Fitting a minibinder to a Hymenobacter response regulator

A protein surface that mixes oily side chains with charged ones poses an awkward chemical problem: a binder has to cover the first kind without cutting the second off from water or an opposite charge. This site, on a response regulator receiver domain-containing protein from Hymenobacter, was such a surface.

Target sequence: MLKERHKIFVVDDDPFCLKLMENALRINGFEDVHSFESGATCLNALIEEPDIIFLDQVMDSVSGTDTLKAIKRFNPDIYVVFVSGQQQVEVAVESLKYGAFDYIVKDEQLTSKIGAVLAKILVVRTMLARQKPPRSSRLLSFFNLLSFTFTFLGGLSLFSH

Starting minibinder: MARRRRRLSRSQMRRLLREFARLMAKRRGNRRAFEDLEDLFDEFYAEAKRNDDDFDPDDDDDDEVDEDAFVQAIQKYYFRAERRR

All structures and binding changes described here were predicted by computation, and none was checked by experiment.

The 85-residue binder initially met the target mainly through its first and third helices. These faced the target's hydrophobic Phe16, Leu20 and Ile27, along with its charged Lys19, Arg26 and Glu108. In each trial, a script edited the parent sequence, meaning the best design so far.

1. Met24 to Glu, Phe79 to Arg and Arg83 to Lys, set against the parent sequence, gave far weaker predicted binding. In the parent, Met24 touched target Phe16, Phe79 lay between target Leu20 and the loop around Asp107, and Arg83 paired with target Glu108. The variant could not be placed reliably, plausibly because two hydrophobic contact residues had become charged.

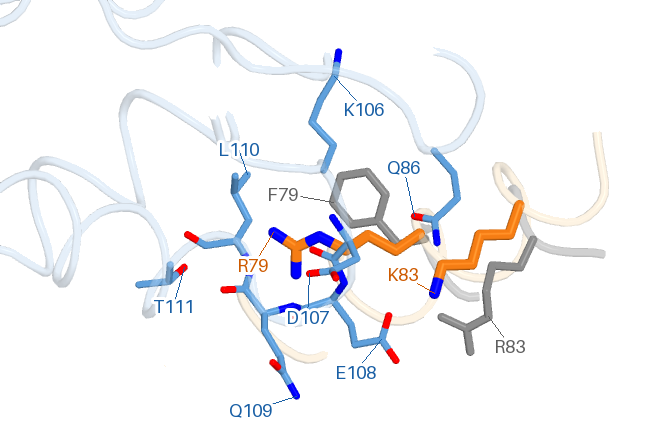
Phe79 to Arg and Arg83 to Lys are overlaid on the parent's pose, with old side chains gray, new ones orange and target residues, including Lys106, Asp107 and Glu108, blue. Each close-up shows one of several predicted models, with close polar atoms joined by dashes; the discussion ignores those that don't recur across predictions.

2. Compared with the parent, the variant carrying Met1 to Phe, Asp68 to Leu and Tyr78 to Leu ranked lower for predicted binding. Met1 had no lasting contact, while Asp68 and Tyr78, in the third helix, had met target Ile27 and Phe16 respectively. Losing the aromatic ring at 78 may have mattered, but no dependable pose emerged to show it.

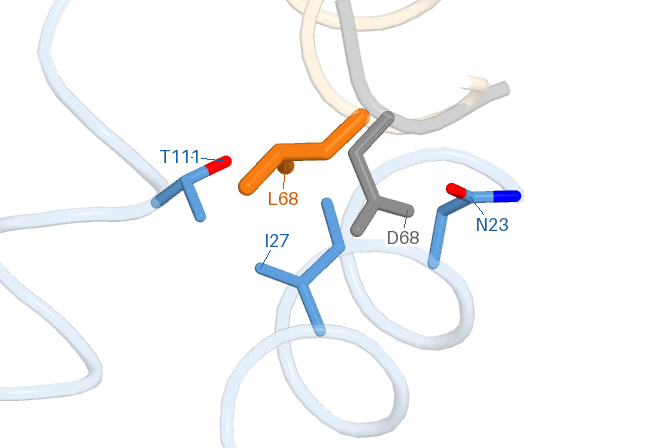
Asp68 to Leu is overlaid on the parent's pose near target Asn23, Ile27 and Thr111.

3. Arg27 to Gln, Asp68 to Phe and Arg83 to Lys came next, and the result was modelled as about as tight a binder as the parent. Gln27 kept the contact with target Asp14, and Phe68 the one with target Ile27. Lys83 gave up the salt bridge to target Glu108, while binder Leu23 gained target Pro15, so small changes may have cancelled. The edits were not kept.

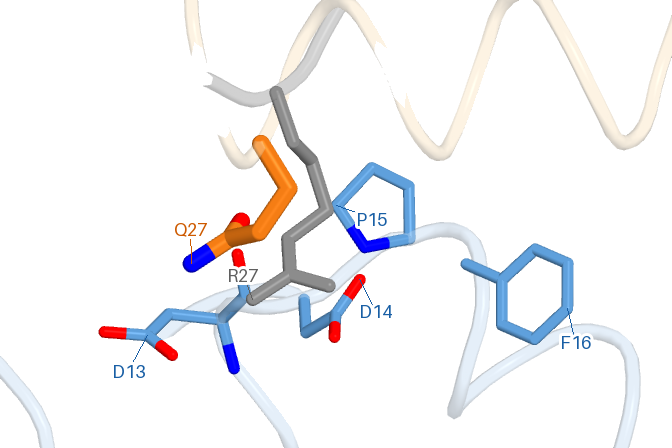
Arg27 to Gln appears beside target Asp13, Asp14, Pro15 and Phe16.

4. With Val71 to Leu and Phe79 to Asn, computed affinity went sharply down. Val71 had rested on target Asn23, and Phe79 had spanned target Leu20 and the neighboring loop. The variant's pose was uncertain, but a short, polar asparagine would probably fill the ring's space poorly.

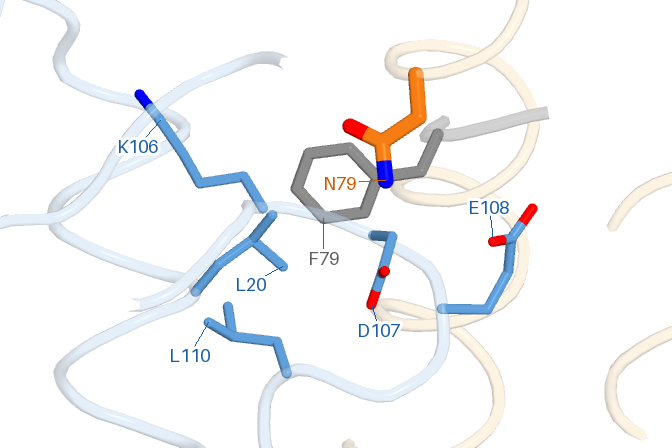
Phe79 to Asn is shown with target Leu20, Lys106, Asp107, Glu108 and Leu110.

5. Introducing Arg3 to Glu, Arg4 to Lys and Leu23 to Lys lowered predicted binding. Arg3 had no regular partner, Arg4 had formed a salt bridge with target Glu31, and Leu23 had lain against target Phe16 and Lys19. Placing one lysine beside another could have caused repulsion, though the model offered no trustworthy arrangement.

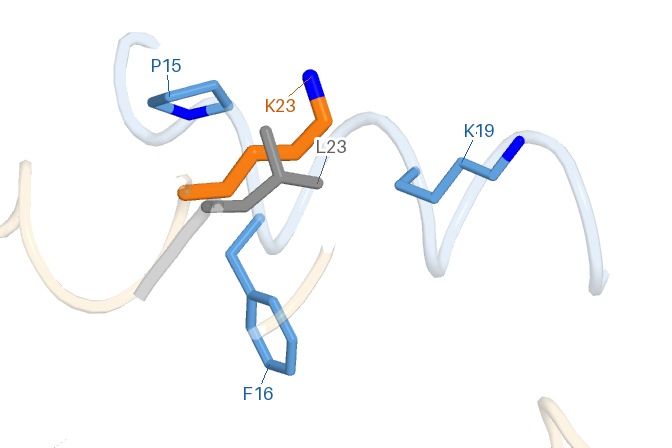
Leu23 to Lys appears near target Pro15, Phe16 and Lys19.

6. Phe20 to Asn, Asp68 to Phe and Arg85 to Trp, versus the parent, came out far weaker in predicted binding. No convincing pose remained. Phe68 had been tolerated in trial 3 and Arg85 had no stable contact, so suspicion fell on the loss of Phe20, whose ring had covered target Phe16, Lys19 and Leu20 from the first helix.

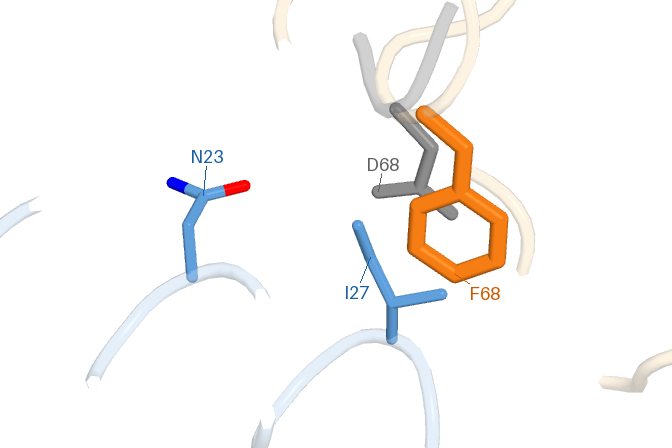
Asp68 to Phe is overlaid on the parent's pose beside target Asn23 and Ile27.

7. Benchmarked against the parent, the variant with Val71 to Leu, Gln75 to Ala and Tyr78 to Phe ranked higher for predicted binding. Leu71 stayed on target Asn23. Ala75 lost glutamine's hydrogen bonds to target Thr111 and the Glu108 backbone but nestled against Leu20 and Glu108, while Phe78 reached target Cys17 as well as Phe16. The pose shifted, bringing the binder's N-terminal loop into new contacts and taking Asp68 off target Ile27. A less polar third helix may have seated better, though no edit was isolated. All three were carried forward.

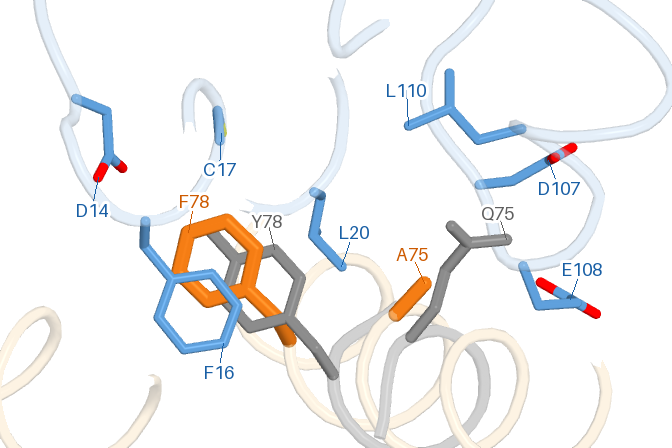
Gln75 to Ala and Tyr78 to Phe are shown with target residues including Phe16, Cys17, Leu20 and Glu108.

8. Leu37 to Phe was evaluated alone and gave a tighter predicted binder than the parent. From the second helix, leucine had only grazed target Phe16, whereas the larger ring packed against it, probably enclosing that hydrophobic side chain more fully. Phe37 joined the parent sequence.

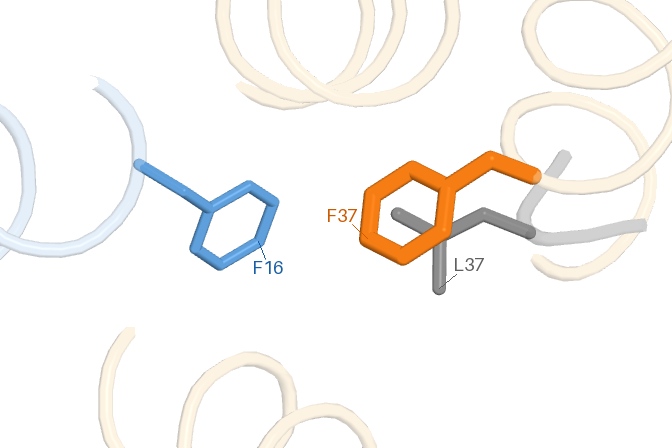
Leu37 to Phe appears next to target Phe16.

9. With Glu64 to Pro, computed affinity stayed essentially flat. Neither residue made a persistent target contact, and the binder loop apparently accommodated proline's restricted backbone. The parent kept Glu64.

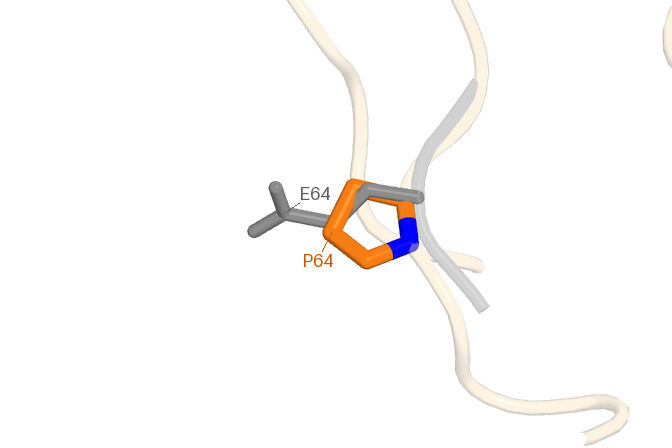
Glu64 to Pro is shown with no target residue near enough to draw.

10. Introducing Met1 to Asn and Phe20 to Met greatly reduced expected binding. Met1, which by now touched target Ala119 and Leu122, lost those contacts as asparagine. Met20 still reached target Phe16, Lys19 and Leu20, but packing disappeared elsewhere, including between binder Phe78 and target Cys17. A flexible chain may have supported the interface less well than a ring, although either edit could have been responsible.

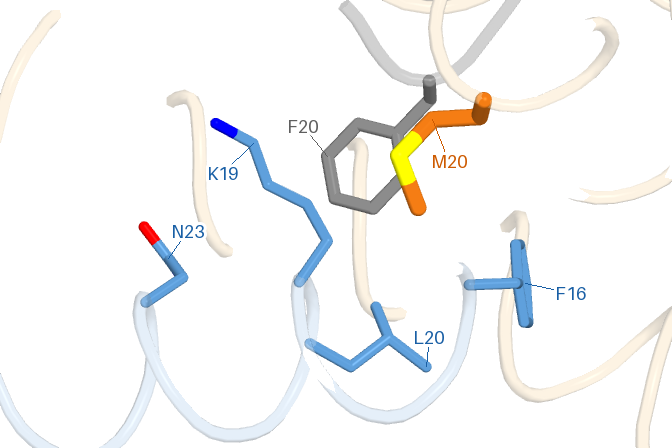
Phe20 to Met appears among target Phe16, Lys19, Leu20 and Asn23.

11. Leu23 to Ala with Asp68 to Tyr, set against the parent, gave stronger predicted binding. Ala23 kept target Pro15 and Phe16 but released Lys19, and nearby binder Lys26 gained packing against target Pro15 and a salt bridge with Glu37. Tyr68 lay on target Ile27 and Thr111, as aspartate had in this parent, but without the hydrogen bond to Thr111. Alanine may have let the first helix settle closer, or tyrosine may have covered Ile27 better. Both edits were carried forward.

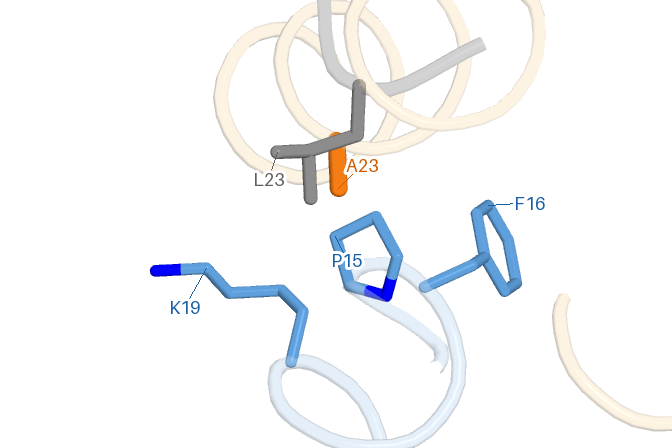
Leu23 to Ala is shown beside target Pro15, Phe16 and Lys19.

12. Compared with the parent, the Phe20 to Leu variant ranked about equally for predicted binding. Leucine held target Phe16, Lys19 and Leu20 but lost target Asn23, which gained a hydrogen bond from binder Glu19. A branched hydrophobic side chain seemed adequate in this setting, but the parent retained Phe20.

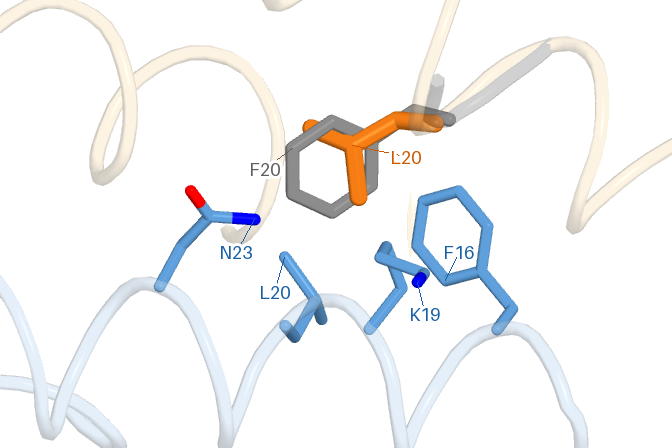
Phe20 to Leu appears with target Phe16, Lys19, Leu20 and Asn23.

13. Phe20 to Leu was then paired with Ala33 to Pro, and the result was modelled as a much looser binder than the parent. Position 33 had no consistent target contact either way. However, binder Ala23 lost target Phe16, Lys26 lost target Pro15, and Arg27 moved its salt bridge from target Asp14 to Asp13. Since Leu20 alone was tolerated, proline probably disturbed the second helix and, through it, the first.

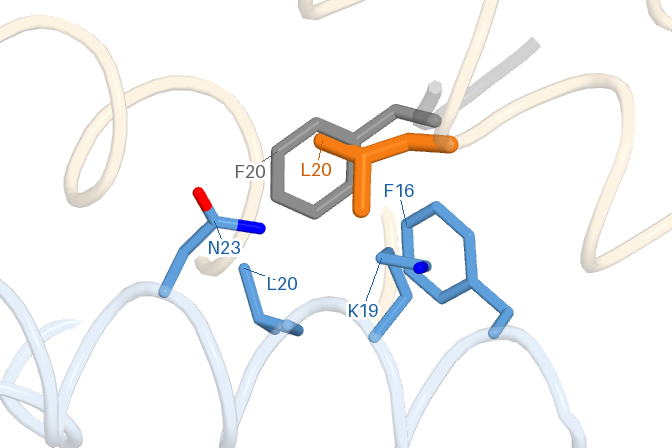
Phe20 to Leu is drawn beside target Phe16, Lys19, Leu20 and Asn23.

14. With Phe20 to Leu and Leu71 to Tyr, computed affinity fell steeply. Leu71 had fitted against target Asn23 and Ile27, and the variant found no clear placement. Tyrosine was likely too bulky there, at least alongside binder Leu20.

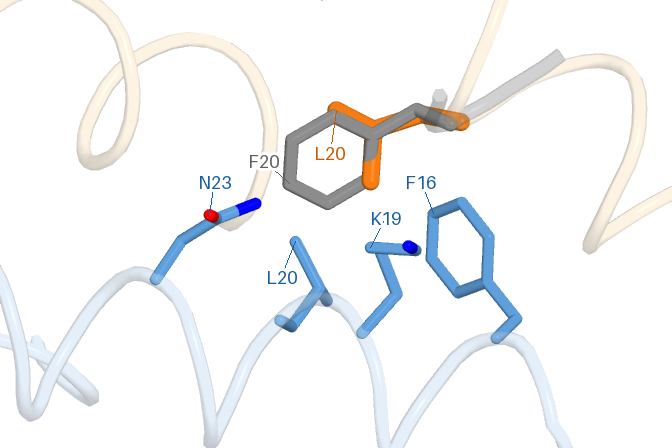
Target Phe16, Lys19, Leu20 and Asn23 are shown around the Phe20 to Leu edit.

15. Introducing Ala23 to Met and Phe79 to His lowered predicted binding by a wide margin. Met23 reached target Lys19, as leucine once had. His79 hydrogen-bonded to the backbone of target Lys106 but left Leu20, and binder Arg83 lost its salt bridge with target Glu108. The new hydrogen bond may have been a poor trade for hydrophobic packing, though renewed bulk at 23 could also have contributed.

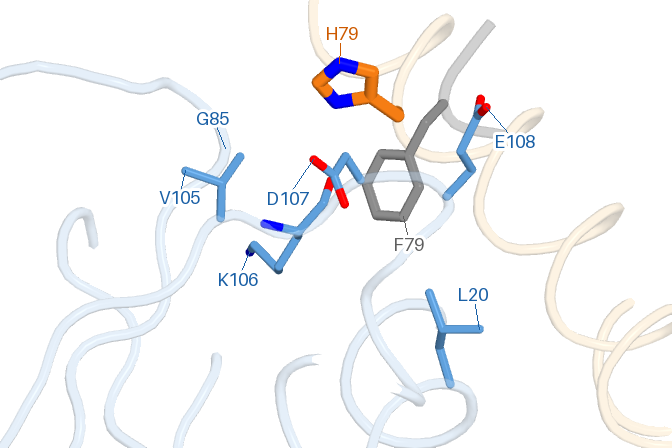
Phe79 to His appears with target residues including Leu20, Lys106, Asp107 and Glu108.

16. Met24 to His, versus the parent, was weaker in predicted binding. Both side chains touched target Phe16, so the contacts did not explain the difference. Histidine's greater polarity was one possible cause.

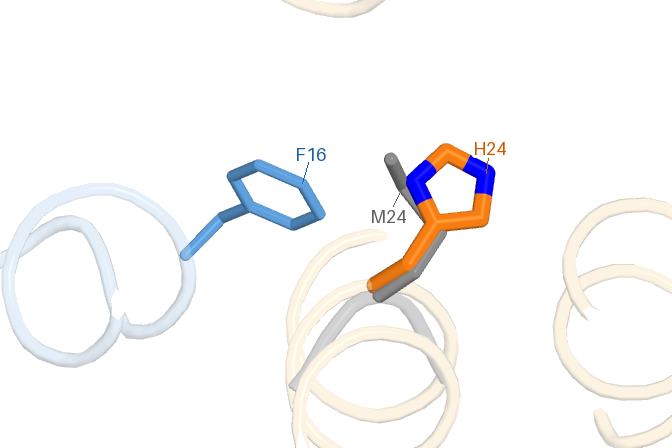
Met24 to His is shown next to target Phe16.

The best design was the one from trial 11, predicted to bind far better than the start and with a confidently modelled interface. It carried Leu23 to Ala, Leu37 to Phe, Asp68 to Tyr, Val71 to Leu, Gln75 to Ala and Tyr78 to Phe.

Final sequence: MARRRRRLSRSQMRRLLREFARAMAKRRGNRRAFEDFEDLFDEFYAEAKRNDDDFDPDDDDDDEVDEYAFLQAIAKYFFRAERRR

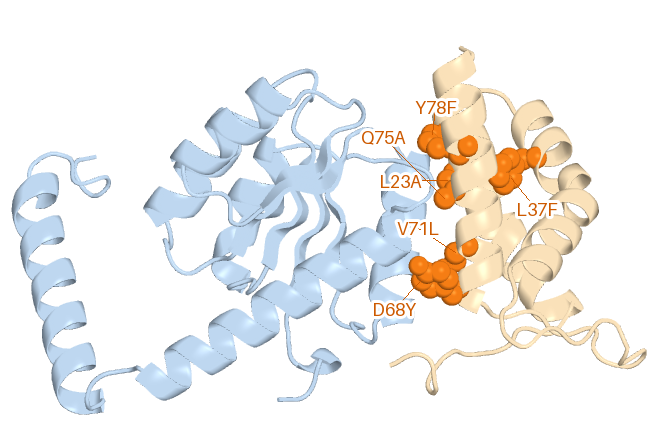
The whole final complex is shown with the target pale blue, the binder pale orange and side chains that differ from the start as orange spheres.

The predictions favored a hydrophobic enclosure for target Phe16, built from binder Phe20, Ala23, Met24, Phe37, Ile74 and Phe78. Phe37 was the only gain traced to a single edit, and leucine could stand in at 20. They also favored keeping binder Phe79 between target Leu20 and the Lys106 loop. In combination with other edits, alanine suited binder positions 23 and 75, while leucine at 71 and tyrosine at 68 suited target Ile27. Around this core, binder Lys26, Arg27, Glu67 and Arg83 paired with target Glu37, Asp14, Arg26 and Glu108 respectively.

The predictions disfavored polar or charged replacements at binder positions 20, 23, 24 and 79, methionine at 20, tyrosine at 71 and proline in the second helix, although most of that evidence came from grouped edits. Overall, they favored closely fitted nonpolar side chains in the middle of the site and complementary charges around its edge.